Researcher: The target is a protein-tyrosine phosphatase from Cryptococcaceae.

Target sequence: MPRPSPQKITRVYNVLAEREYARQQASQAARPSTQQAFYSVRNSVQHPRDNRYRNIYAYDRTAVKVNGKYLNANVITDGKGGVWIAAQAPTPSTFDTFFQALYSGSATGKNSKHVILVQLTGFQESGMLKAHPYLDHAMVDLPIKPLKQTRDDAMSTDISELTIGETDPVTLIHYHFDSWPDHGVPEGKAVQALSQLVDAVEQRRQSLDCEVWIHCSAGVGRTGTFITLSSLRRPGKVVRDSPLEPLPKDLADDPVAVTVDTIRECRAILVQTPEQLQLIYEMQ

Starting minibinder: SALERLLRFHFFSNGKFTEAEQDIAEEVMEESLEELEDSDDDDPDDPMSVFQAYAVISKVKEEIEKRR

Here is the predicted structure of the unmutated complex.
Amino acid sequence: MPRPSPQKITRVYNVLAEREYARQQASQAARPSTQQAFYSVRNSVQHPRDNRYRNIYAYDRTAVKVNGKYLNANVITDGKGGVWIAAQAPTPSTFDTFFQALYSGSATGKNSKHVILVQLTGFQESGMLKAHPYLDHAMVDLPIKPLKQTRDDAMSTDISELTIGETDPVTLIHYHFDSWPDHGVPEGKAVQALSQLVDAVEQRRQSLDCEVWIHCSAGVGRTGTFITLSSLRRPGKVVRDSPLEPLPKDLADDPVAVTVDTIRECRAILVQTPEQLQLIYEMQ
Amino acid sequence: SALERLLRFHFFSNGKFTEAEQDIAEEVMEESLEELEDSDDDDPDDPMSVFQAYAVISKVKEEIEKRR
């Protein structure tokens, strides 16, 4: 695969960053405007204890809604029919809401007997808590019951199946990828493992016709990278609404730039670092 | 720091900015980094440095426009 030049990566990252800054400025603007309303985060800022990272807010327009309860998660669309849910690793204060959302399909209105959840971070990395262990969570109203756990070494992934609920259960298929380093991006065999996981999750989603939830710690960097890789598996013309000016002409035909810019309409900072952007290009 | 690395990536890595614009960037960055040095967060998954970089980039762009 051709490797993009450092100048190309820098150009794309900086154009995308400038546009994301415009989104953040609109989001924080005190004066009402069409752009402020499009990027509003009013519900998210009212729940600071439920946000794992202080400055990662969920846009109101795309926020997952769970019977009036708050969750730091967004419905992500790629403008060509792809749909995912990007979430922070749930905080303990939101575990009930998180499992209710997985159970109900309320994020997309899809009434399925399955849901896929992809975890791209460990629970602790270099002594830092990145995700609270949530598969052991006990709920009276929605019992969670393990069914099966396997390991797929080729994908570097632990796969757990659990049911949520008793009377009308939904099967959660949890994919835990464990070869994303705490600094940087996968390298060597881990790149191949990640690529296989992207393919396997997409195949499973199509077979089951179910929602796919992705989380890491903040739900932006690794999560955005995974969603971009998944979206790029399918060609198509991107159609989206955005209050921003079009991408510059040299990027308007670049599928990576277009995809990242499109999904960032749904959740801030998706694909957080230049190294993550470079990985996406290298995997094309 | 992660903030300084992102700012240098933005202003000095792609040839988009003139030498005069880079001088302005260095001046604004120096002031801004002094104000932000007390941040001790080294969590690579925390995008705080990204938001801080956006704010500094905006200040630099405003200063460049003022000096035109």

All structures and binding outcomes here come from computation rather than experiment.

How would you classify the first trial, L6I, D46Y and S58V?

Modeller: Strongly affinity-reducing, by prediction. In the starting design, Leu6 rests on the target's Pro274, Asp46 lies against its Tyr53, and Ser58 hydrogen-bonds to its Tyr21. Valine cannot make that bond, but the variant has no reliable pose, so no single change can be blamed.

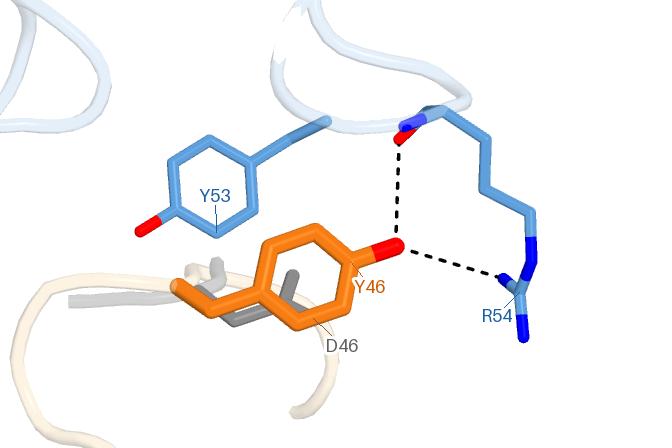
D46Y near the target's Tyr53 and Arg54, with the old side chain gray, the new one orange and target residues blue. Each close-up shows one of several predicted models, with close polar atoms joined by dashes; the discussion ignores those that don't recur across predictions.

Researcher: Do F9Q, P44N and Y54I leave binding intact?

Modeller: No, they are predicted to impair it severely, leaving no dependable placement. The binder's Phe9 covers the target's Thr10, Tyr13 and Pro274, while Tyr54 lies across target residues Ala17, Glu20, Tyr21 and Ile269. The binder's Pro44 meets the target's His183 and bonds through its backbone to Gln272. Losing both aromatic rings and a loop-stiffening proline may be too much.

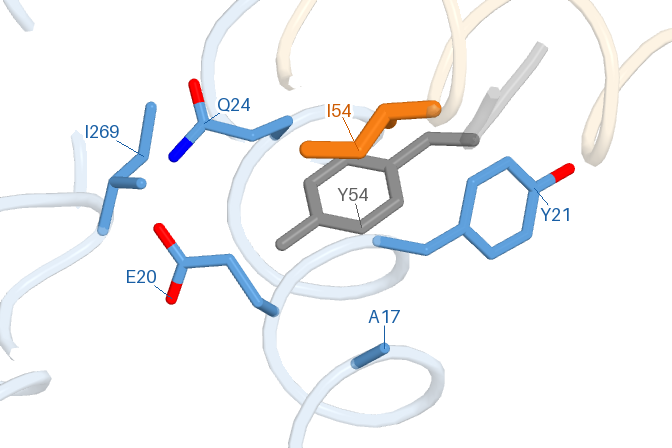
Y54I with the target's Ala17, Glu20, Tyr21 and Ile269.

Researcher: How is binding affected by D43E, D45M and M48K?

Modeller: Very negatively in the prediction, with no settled pose. The binder's Asp43 and Asp45 form salt bridges with the target's Lys130, and Asp45 also pairs with Arg222. Methionine cannot replace that charge, a plausible cause, though the longer Glu43 or the replacement of Met48, which touches the target's Asn55, could contribute.

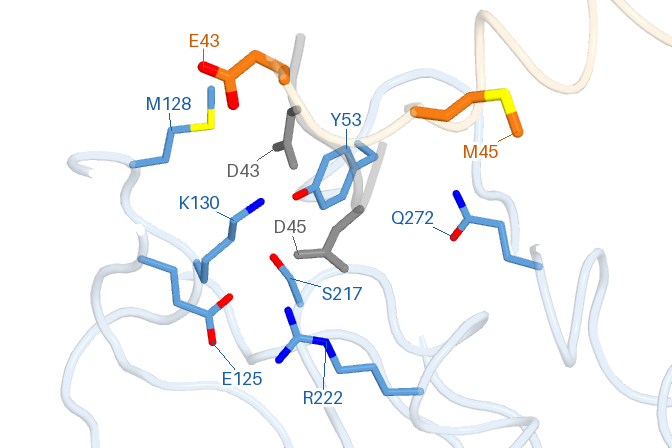
D45M and D43E laid onto the earlier pose, near the target's Tyr53, Lys130 and Arg222.

Researcher: Which way does Y54L shift affinity?

Modeller: Neither way; predicted affinity is about unchanged. Leucine keeps the packing on the target's Ala17 and Tyr21 while giving up Glu20 and Ile269, so an aromatic ring seems optional here. The working design remains the starting sequence.

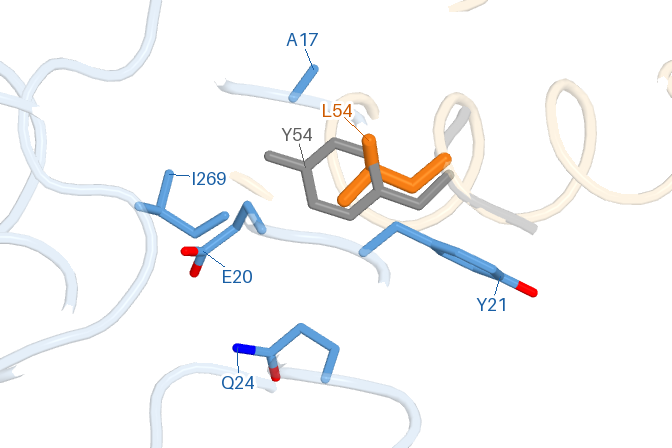
Y54L with the target's Ala17, Glu20, Tyr21 and Ile269.

Researcher: Do H10Q, D42Y and S58W impair binding?

Modeller: Yes, heavily, according to the model, which finds no convincing pose. The binder's His10 packs and hydrogen-bonds with the target's Asn14, whereas Asp42 only grazes the target's Met128. Tryptophan in place of Ser58 might crowd the target's Tyr21, but the effects cannot be separated.

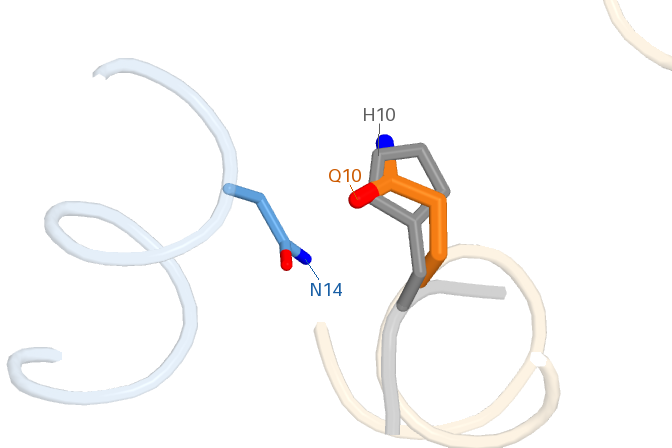
H10Q laid onto the earlier pose, beside the target's Asn14.

Researcher: Is binding enhanced by F17Y?

Modeller: No, predicted binding is essentially unaltered. Neither ring at this loop position touches the target steadily. The binder's Ser58 loses its hydrogen bond to the target's Tyr21 at no apparent cost. The change is not kept.

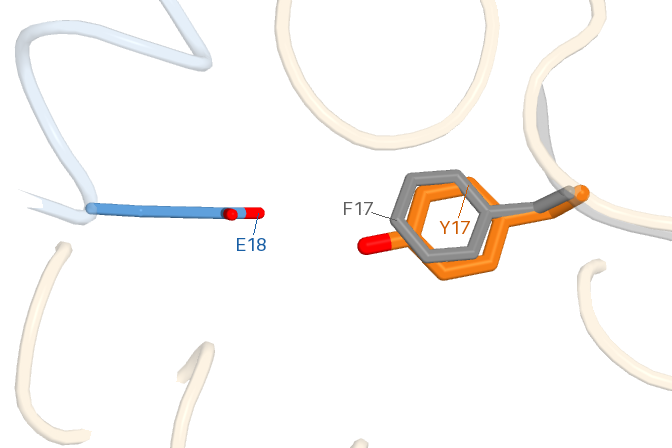
F17Y with the target's Glu18.

Researcher: How would you classify D43A, P47S and F51V?

Modeller: As sharply affinity-reducing in the model, with no trustworthy pose. At the start of the binder's third helix, Pro47 sits against the target's Ile56 and Gln272, and Phe51 spans its Gln24, Asn55, Ile56 and Ile269. Smaller residues may leave that patch underfilled, while Ala43 cannot bond to the target's Tyr53 or Lys130.

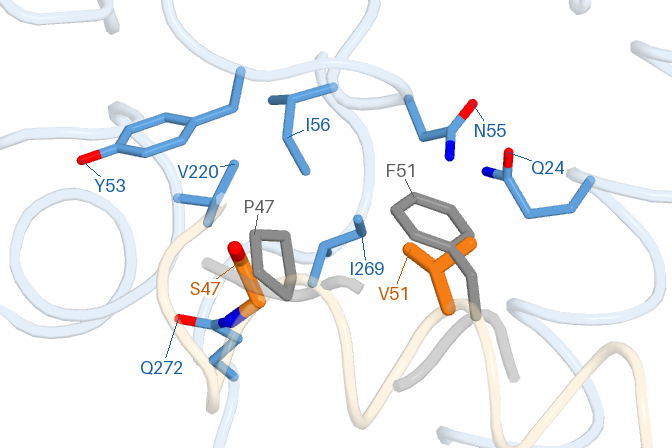
P47S and F51V with the target's Asn55, Ile56, Ile269 and Gln272.

Researcher: Do F9A, D43T and D45N leave binding intact?

Modeller: No, a large loss is predicted, and the binder's placement becomes uncertain. Alanine removes the ring lying on the target's Tyr13, and the loop loses the charges facing the target's Lys130 and Arg222. Either loss could be responsible.

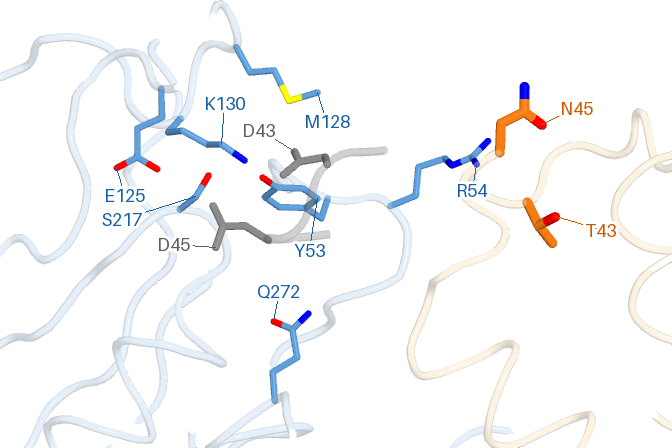
D45N and D43T laid onto the earlier pose, near the target's Tyr53, Glu125 and Lys130.

Researcher: How is binding affected by L6W, H10W and K61R?

Modeller: Negatively, the prediction says. Trp6 only brushes the target's Pro274, where leucine packed. Trp10 reaches the target's Ala17 and Glu18 but loses the hydrogen bond to its Asn14. Arg61 preserves the salt bridge to Glu18, so the bulky tryptophans are the likelier cause.

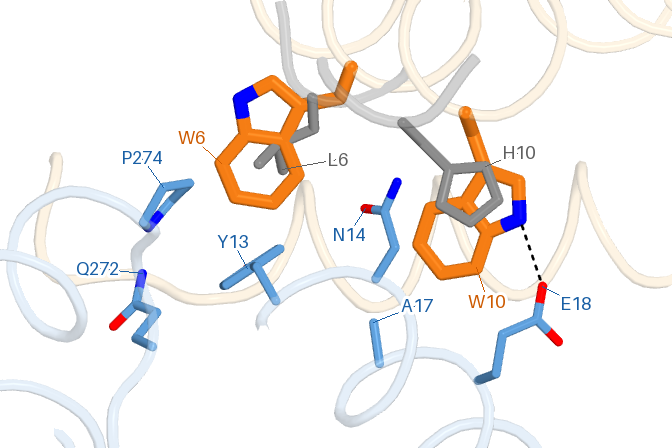
H10W and L6W with the target's Asn14, Ala17, Glu18 and Pro274.

Researcher: Which way do H10Y, N14D and F51L shift affinity?

Modeller: Upward; predicted affinity rises. Tyr10 keeps the backbone hydrogen bond to the target's Asn14 and adds a bond to Glu18. The binder's residue 14 trades packing on the target's Thr10 for a hydrogen bond to that same asparagine. Leu51 covers less than phenylalanine but retains the target's Asn55 and Ile269, and Pro47 gains target residues Ala218 and Ile269. The new bonds may explain the gain, though no change is isolated. All three enter the working design.

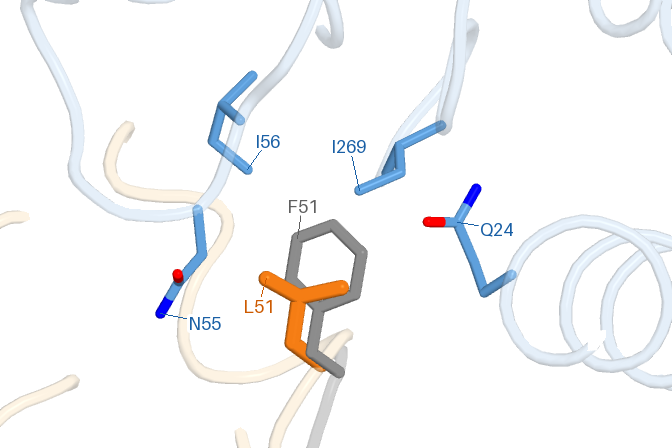
F51L with the target's Gln24, Asn55, Ile56 and Ile269.

Researcher: Do F17Y, D46N and A55D impair binding?

Modeller: No, they improve predicted binding, and all are carried forward. Asn46 lies against the target's Tyr53 as aspartate did, and binder positions 17 and 55 make no lasting contact. Elsewhere, Phe9 gains the target's Ile9 and Leu51 its Gln24. F17Y alone was neutral earlier, and the contacts do not reveal which change helps.

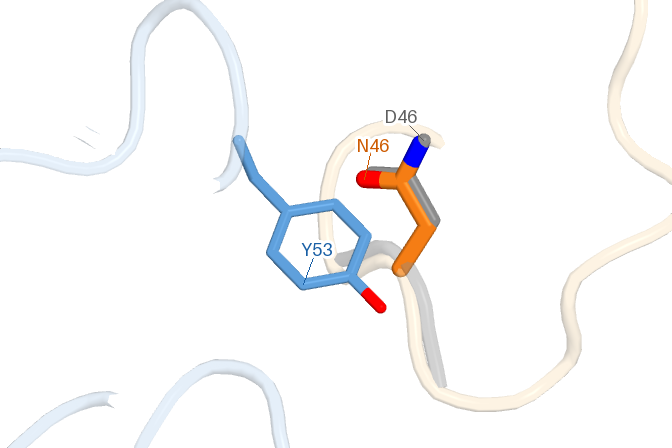
D46N beside the target's Tyr53.

Researcher: Is binding enhanced by D43F, L51M and S58N?

Modeller: No, it is computed to stay about level. Phe43 keeps the target's Met128 but gives up the bonds to Tyr53 and Lys130, so an acid seems dispensable there. Met51 matches leucine's contacts, and Asn58 bonds to the target's Tyr21 and Gln25. Asp45 gains a bond to the target's Gly184 backbone, while Leu6 loses its packing. Gains and losses may cancel, and the working design stands.

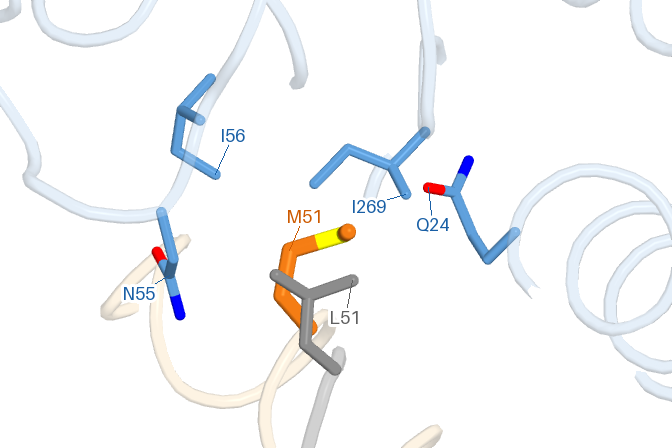
L51M with the target's Gln24, Asn55, Ile56 and Ile269.

Researcher: How would you classify G15P?

Modeller: Strongly affinity-enhancing, by prediction, and it joins the working design. Neither residue contacts the target steadily, and the binder's Val50 newly touching the target's Gln272 hardly explains so large a gain. Proline may stiffen the loop after the first helix, holding the binder in a suitable shape.

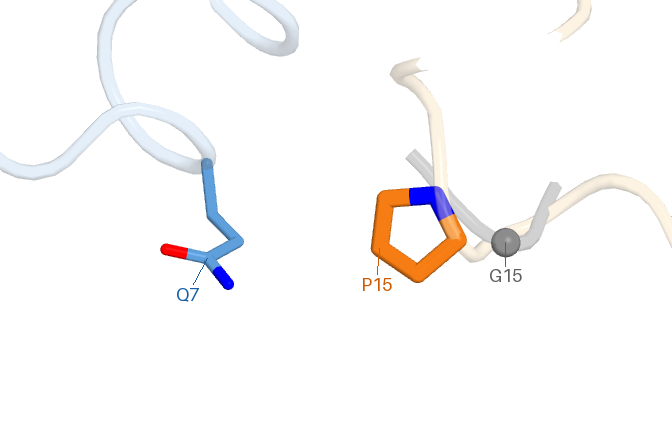
G15P with the target's Gln7.

Researcher: Do S39E, M48E and S58A leave binding intact?

Modeller: Yes, essentially untouched in the model. Both glutamates form salt bridges with the target's Arg54, and Glu48 trades the target's Asn55 for packing on Arg54 and Ile56 and a bond to Arg54's backbone. Ala58 still touches the target's Tyr21, without a hydrogen bond. Water may weaken the new charge pairs. None is kept.

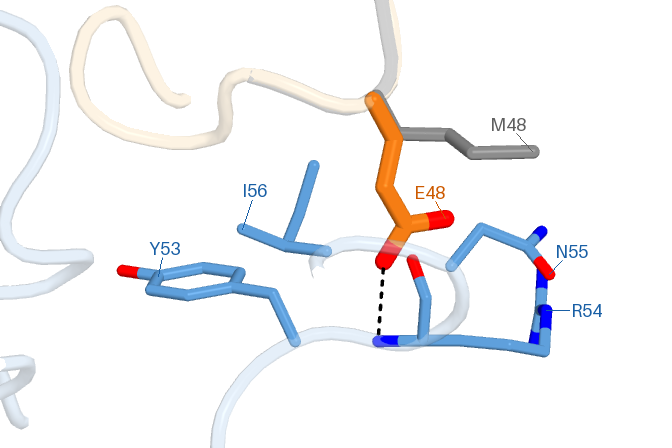
M48E with the target's Arg54, Asn55 and Ile56.

Researcher: Which design is best overall, and what does this target want?

Modeller: The working design with H10Y, N14D, G15P, F17Y, D46N, F51L and A55D, predicted to bind far better than the start.

Final sequence: SALERLLRFYFFSDPKYTEAEQDIAEEVMEESLEELEDSDDDDPDNPMSVLQAYDVISKVKEEIEKRR

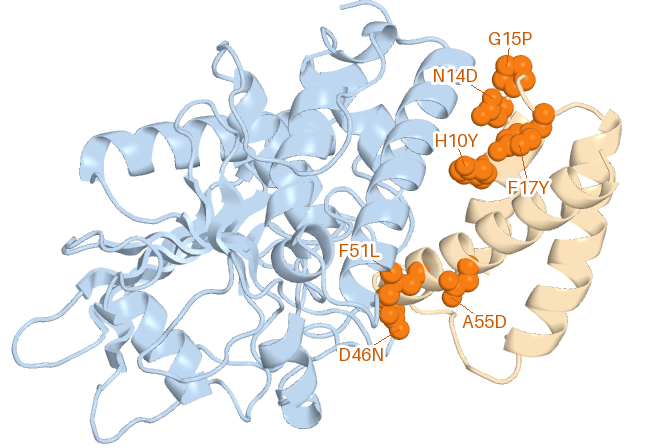
The final complex, with the target pale blue, the binder pale orange and side chains that differ from the start as orange spheres.

Modeller: On the binder's first helix, the predictions favor Leu6 and Phe9 against the target's Tyr13 and Pro274, with Tyr10 bonding to its Asn14 and Glu18. Just beyond, they favor Asp14 and especially Pro15, the only improvement traced to a single change.

In the later loop, they favor keeping Pro44 against the target's His183 and acidic Asp45 facing its Lys130 and Arg222. On the third helix, Pro47 and a sizeable hydrophobic residue at 51 cover the area around the target's Ile269, tyrosine or leucine at 54 meets its Tyr21, and a basic residue at 61 pairs with its Glu18. Binder positions 43, 48 and 58 accept some variety.

The predictions discourage removing Phe9's ring or Asp45's charge, shrinking residues 47 and 51, and placing tryptophan at 6, 10 or 58, though each warning rests on combined changes.